# Fitting a Minibinder to a Rieske Domain-Containing Protein

The surface covered by this 94-residue minibinder was a patch of strands and loops on its target, a Rieske domain-containing protein. Leucine, methionine and proline offered nonpolar contacts there, amid acidic side chains and exposed backbone. None of the binders was made or assayed, and all structures and binding effects are predictions.

Target sequence: MNDQWIDVCAVGEIEAEDVLRFDHGAQTYAVFRSADNEFFATAGLCTHEKIHLADGLVMDHVIECPKHNGRFDYRTGKALGAPVCVNLKTYPVRVDAGRVLLAVTAEE

Starting binder: GKEARLQRLFGEMERLADQHYRVMLAQGFSGALAAQLRASFRLVVRLLRQGKADAARQQFLQALHIFSEKDLSPAYEEFAREFKKHFREVVRLQ

A model of the two together, with the target as the first chain:
Amino acid sequence: MNDQWIDVCAVGEIEAEDVLRFDHGAQTYAVFRSADNEFFATAGLCTHEKIHLADGLVMDHVIECPKHNGRFDYRTGKALGAPVCVNLKTYPVRVDAGRVLLAVTAEE
Amino acid sequence: GKEARLQRLFGEMERLADQHYRVMLAQGFSGALAAQLRASFRLVVRLLRQGKADAARQQFLQALHIFSEKDLSPAYEEFAREFKKHFREVVRLQ
């Protein structure tokens, strides 16, 4: 396990069925909390245009980009149809002692 | 019932838009910008009342895109969060 676990926020800082922007280093992420209180993370920018997904609408397991209405399954990153056709990168998330942790690979 | 619940939600969403309009004026934003925001979010509700869920979703996402970029206040973020919650509930009831 070569991942670095980065502390994002307390679990309560992300509302159920919502998304939080998280910036770390030169990277930006979208961190999701499902209605069932599971947490997921993707690359923060939509693959169609460089619009942050945290400004979009979460409903069920879908994040809809605010511009051009690209839809993705945020659990898997899968693009769900035009105009988006490139999947989002996903990142492991876990909860430890009430904190949301995001796994990133260290790059030097 | 469902219809009474929907009418309450529509009213709450309209009140949120009207309230945030007043917040923006109190914070010194231009009246034109505040009016644009109120009109944009009230149009979402009008489309929902007409049963035009797809058009309402498109209008809502456009409004979120436009106003997220305008460097508004934390009050806008709270307004948008509450509006999203009500929007989801309406869509699920319809």

The binder faced the patch with helices 3 and 4 and the loop between them. Each trial edited the working design, meaning the best binder so far.

## Trial 1: Q58Y+F60L

On helix 3, Q58 grazed target N69 and F60 rested on target L57. Computed against the starting binder, Q58Y+F60L was strongly positive for binding and became the working design. Y58 packed on target N69, while L60 kept the contact with target L57. The broad tyrosine ring probably added useful surface, although neither edit was tried alone.

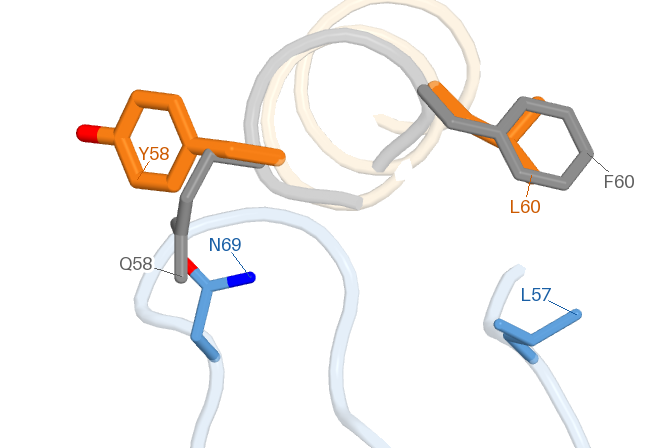
Q58Y+F60L beside target L57 and N69, with old side chains gray, new ones orange and target residues blue. Here and below, any dashes link polar atoms that lie close in one sampled model; a bond that most other predictions lack is treated as absent in the text.

## Trial 2: L72K+R92Y

Loop residue L72 had no lasting partner, while R92 on helix 4 touched target M59 and formed salt bridges with target E17 and D60. Compared with the working design, L72K+R92Y showed a gain in predicted affinity and was kept. K72 also lacked a steady partner, but Y92 packed on target E17 and M59 and hydrogen-bonded to E17 and the D60 backbone. That mixture may have outweighed the lost salt bridges, though K72 could have contributed.

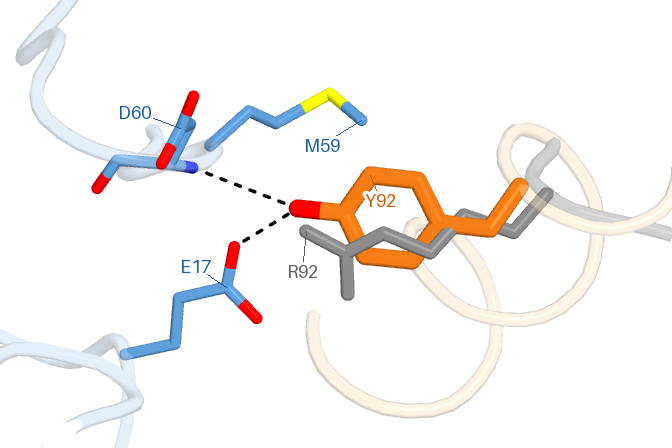
R92Y with target E17, M59 and D60.

## Trial 3: Y92N

Y92 lay across target E17, M59 and D60. When Y92N was introduced, predicted binding was greatly weakened, so tyrosine stayed. N92 only brushed target M59. Asparagine can form hydrogen bonds, but was probably too short to reach the same partners.

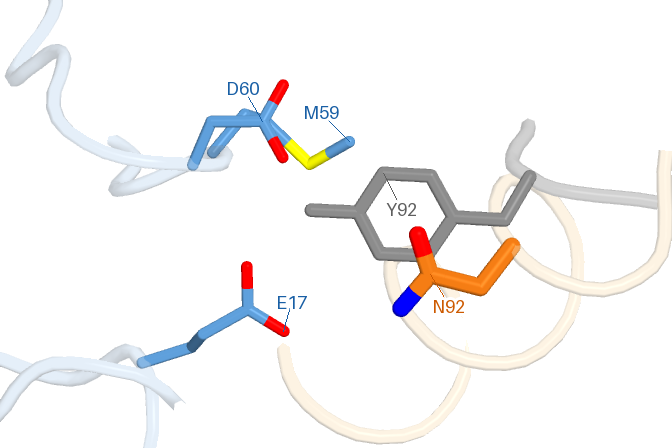
Y92N with target E17, M59 and D60.

## Trial 4: L61Y

L61 on helix 3 nestled among target G56, L57, E64 and P66. The prediction for L61Y was that binding went sharply down, and the edit was dropped. The variant could not be placed reliably on the target, perhaps because the ring was too bulky for this site.

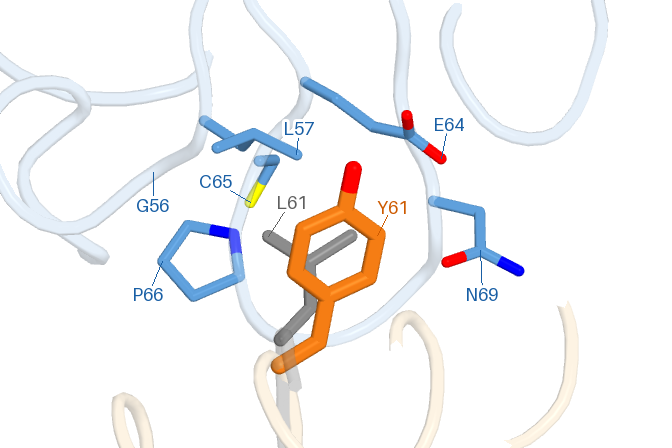
L61Y amid target G56, L57, E64 and P66.

## Trial 5: L64Y+H65M

On helix 3, L64 skimmed target D55 and G56, and H65 lay against target P66 and K67. After L64Y+H65M, the binder was predicted to hold on far more loosely, and the pair was discarded. M65 packed on target I51, P66 and K67, but Y64 found no stable partner. Binder S68 lost target D55, and binder R88 lost its hydrogen bond to the target V58 backbone, suggesting a shift across the interface.

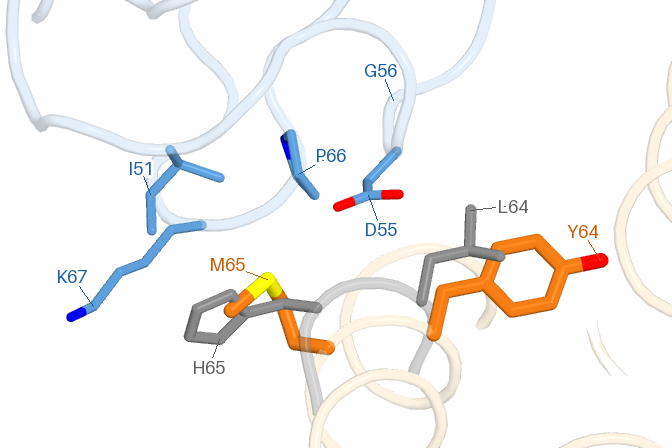
L64Y+H65M with target I51, D55, G56, P66 and K67.

## Trial 6: L64R+K84L

L64 lightly touched target D55 and G56, while K84 on helix 4 hydrogen-bonded to the target G56 backbone and packed on target L57. The L64R+K84L variant was predicted to bind much worse and was set aside. Its placement was uncertain. Leucine's side chain cannot make lysine's hydrogen bond, but either edit could have been responsible.

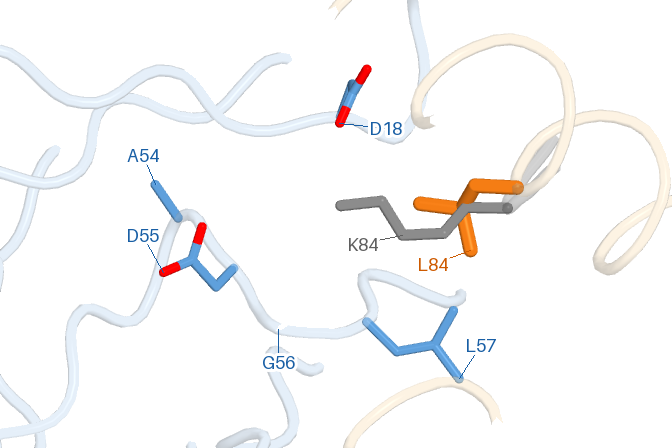
K84L near target D55, G56 and L57.

## Trial 7: S68E

S68, in the binder's loop, sat against target D55. Computed against the working design, S68E was negative for binding and was not kept. E68 still touched target D55, bringing together negative charges that probably repelled each other.

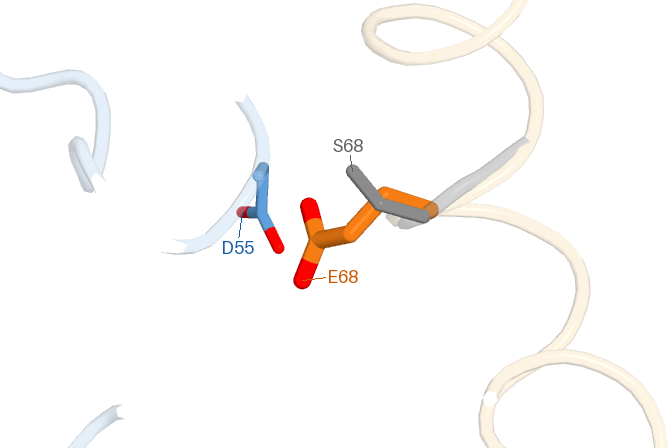
S68E beside target D55.

## Trial 8: H65G

H65 leaned on target P66 and K67. Compared with the working design, the binder carrying H65G gained predicted affinity and replaced it. G65 scarcely met those residues, but binder L61 gained a backbone-to-backbone hydrogen bond with target K67, and binder Q62 hydrogen-bonded to target N69. Binder S68 moved from target D55 to P66. Glycine usually destabilizes a helix, yet removing the side chain may have let this one settle closer.

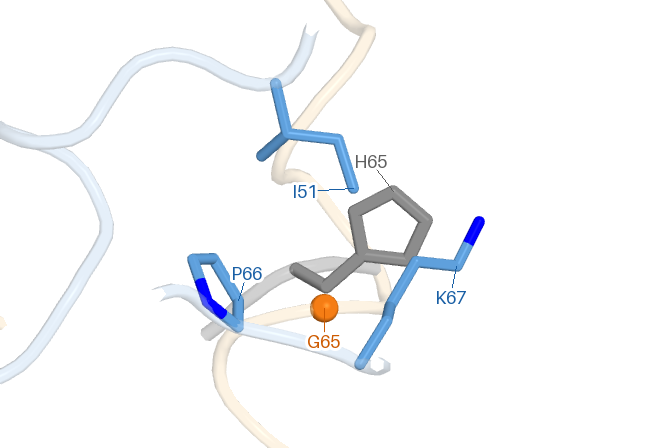
H65G with target I51, P66 and K67.

## Trial 9: L61E

Besides its new backbone bond, L61 packed on target G56, E64 and P66. When L61E was introduced, modelled binding was severely weakened, and leucine was retained. No dependable arrangement of the complex emerged. Burying a carboxylate next to the acidic target E64 would plausibly be costly.

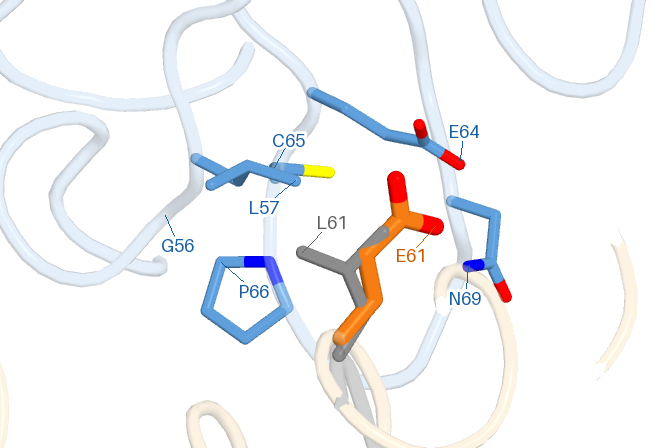
L61E laid onto the earlier design's pose, near target G56, E64 and P66.

## Trial 10: R88Q

R88 on helix 4 hydrogen-bonded to the backbone of target E17 and V58 and packed on target E17 and M59. For R88Q, predicted binding was steeply down, so arginine stayed. Q88 kept both backbone partners and target M59, but no longer packed on target E17. Contacts shifted elsewhere: binder K84 gained a bond to the target A54 backbone, while binder Q62 lost its bonds to target K67 and N69. The shorter side chain may have reached its partners only by repositioning the binder.

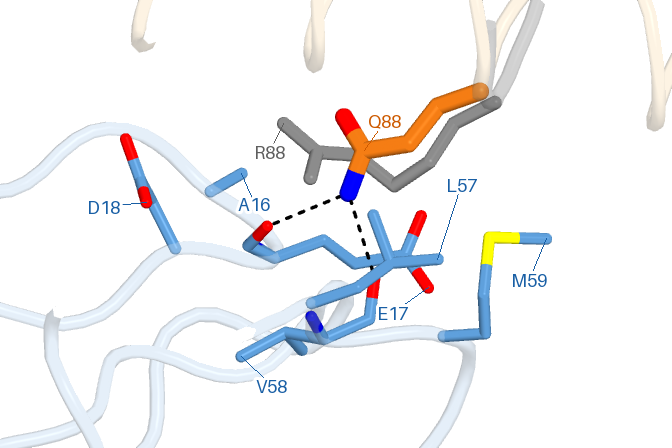
R88Q with target E17, V58 and M59.

## Trial 11: G65D+R88H

G65 grazed target P66 and K67, and R88 bridged the backbone of target E17 and V58. After G65D+R88H, the binder was expected to hold on far more loosely, and neither edit was kept. The model was too uncertain to assign contacts. Aspartate may have crowded the target, or histidine may have lacked reach.

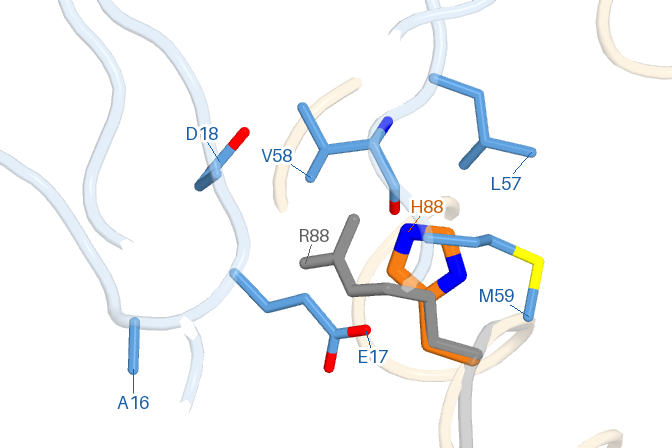
R88H laid onto the earlier design's pose, near target E17, V58 and M59.

## Trial 12: K84Q

K84 engaged the target's G56 backbone and L57. The K84Q variant was predicted to bind much worse and was rejected. With no trustworthy binding geometry, the cause remained unclear, though lysine's length or positive charge probably mattered on this acidic surface.

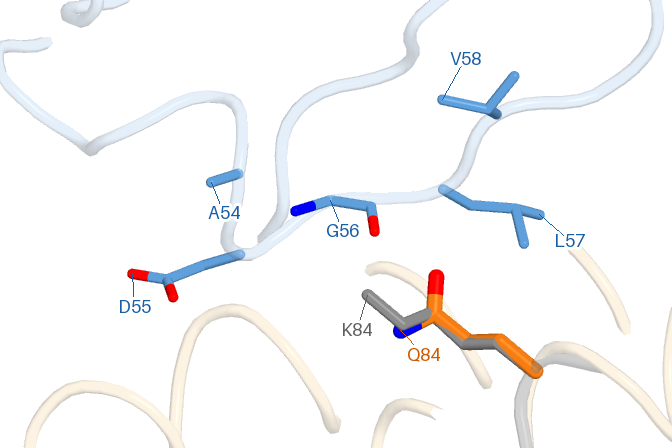
K84Q laid onto the earlier design's pose, near target D55, G56 and L57.

## Trial 13: Y58K+F87L

Y58 rested on target N69, and F87 on helix 4 covered target L57. Computed against the working design, Y58K+F87L was negative for binding and was dropped. K58 only brushed target N69, L87 skimmed target L57 and M59, and binder L61 and Q62 lost their bonds to the target K67 backbone. Losing either ring, or both, probably loosened the fit.

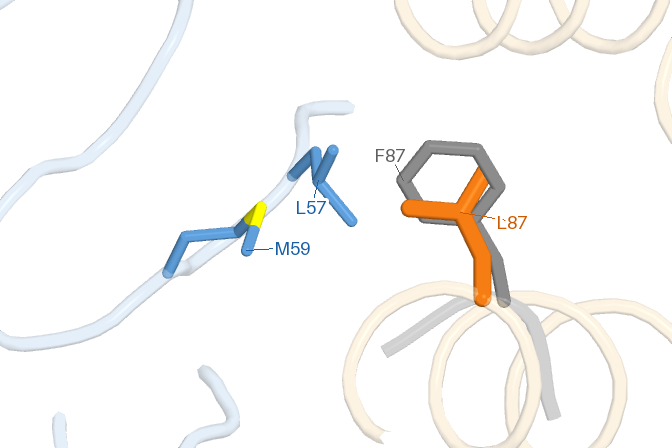
F87L with target L57 and M59.

## Trial 14: L64K+R88F

L64 lay at the edge of target D55, G56 and P66, while R88 engaged target E17, V58 and M59. Compared with the working design, L64K+R88F showed a large loss of predicted affinity and was discarded. The model gave no convincing placement. Phenylalanine's inability to replace arginine's hydrogen bonds was a likely cause, although K64 may have shared the blame.

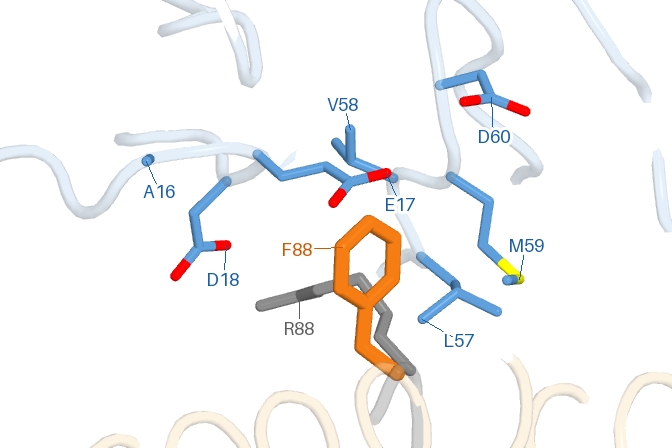
R88F laid onto the earlier design's pose, near target E17, V58 and M59.

## Trial 15: Y58T+R88M

Y58 touched target N69, and R88 bonded to the backbone of target E17 and V58. When Y58T+R88M was introduced, predicted binding was greatly weakened, and the working design stood. The new contacts could not be read reliably. Threonine lacks the ring and methionine lacks the charged, hydrogen-bonding tip, and either loss could have mattered.

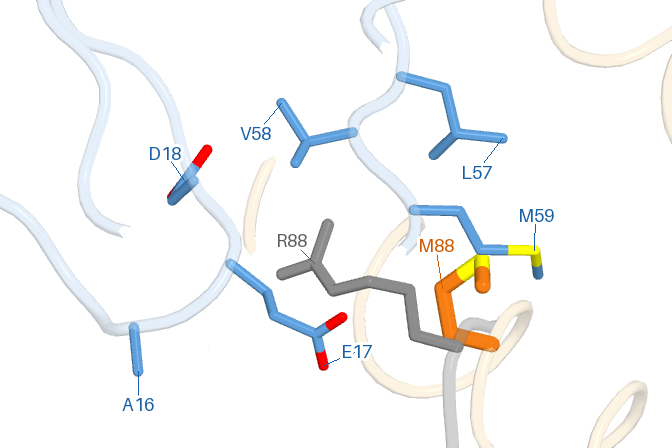
R88M with target E17, V58 and M59.

## Trial 16: E69I+R81K

Binder loop residue E69 packed on target I51 and formed a salt bridge with target K67, while R81 on helix 4 grazed target E15 and D18. For E69I+R81K, predicted binding was down, and the pair was left out. I69 packed instead on target R21 and H52, K81 met target E15, and binder S68 lost target P66. The new packing apparently did not repay the lost contacts, though the edits were not separated.

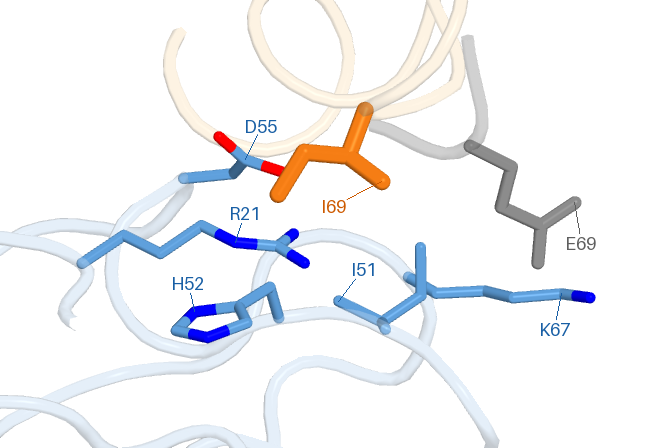
E69I with target R21, I51, H52 and K67.

## Trial 17: L61F+L64D

L61 fitted among target G56, E64 and P66, and L64 bordered target D55, G56 and P66. After L61F+L64D, the binder was predicted to hold on much more loosely, so both leucines stayed. Its position on the target was unresolved. Crowding by F61 and repulsion between binder D64 and target D55 were both plausible.

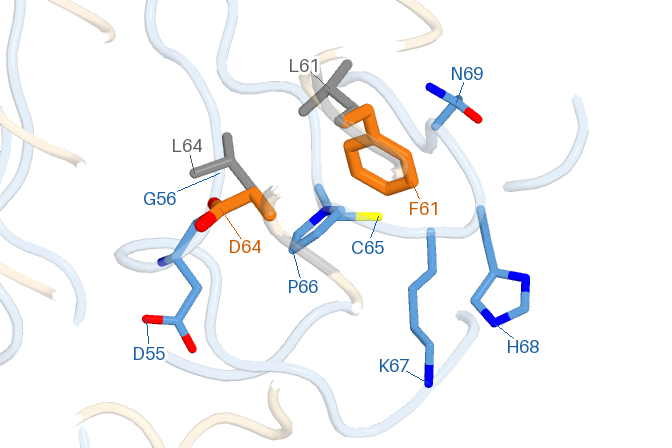
L61F+L64D laid onto the earlier design's pose, near target D55, G56 and P66.

## What the target wants from a binder

The best design carried Q58Y+F60L+H65G+L72K+R92Y. It was predicted to bind far better than the start, with a confidently modelled interface.

Final binder: GKEARLQRLFGEMERLADQHYRVMLAQGFSGALAAQLRASFRLVVRLLRQGKADAARYQLLQALGIFSEKDKSPAYEEFAREFKKHFREVVYLQ

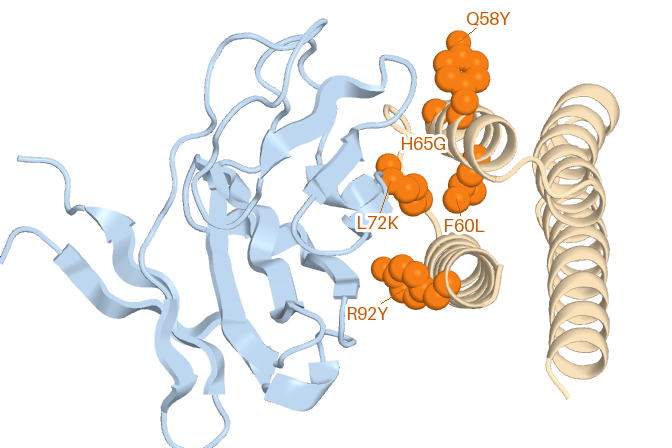
The final complex, with the target pale blue, the binder pale orange and side chains that differ from the start as orange spheres.

On helix 3, the predictions favored leucine at 61 against target G56, E64 and P66, and glycine at 65, which probably allowed a close approach. Binder Y58 and Q62 met target N69, L60 covered target L57, and R57 paired with target E64. In the loop, E69 formed a salt bridge with target K67, as K72 eventually did with target D55.

On helix 4, they favored long, positive side chains that reach the target backbone, lysine at 84 and arginine at 88, and a tyrosine at 92 that both packs and hydrogen-bonds. Binder F87 and V91 supplied nonpolar cover for target L57 and M59, respectively.

The predictions argued against tyrosine or glutamate at binder position 61, shorter amide side chains at 84, 88 or 92, and a negative charge at 68, beside target D55.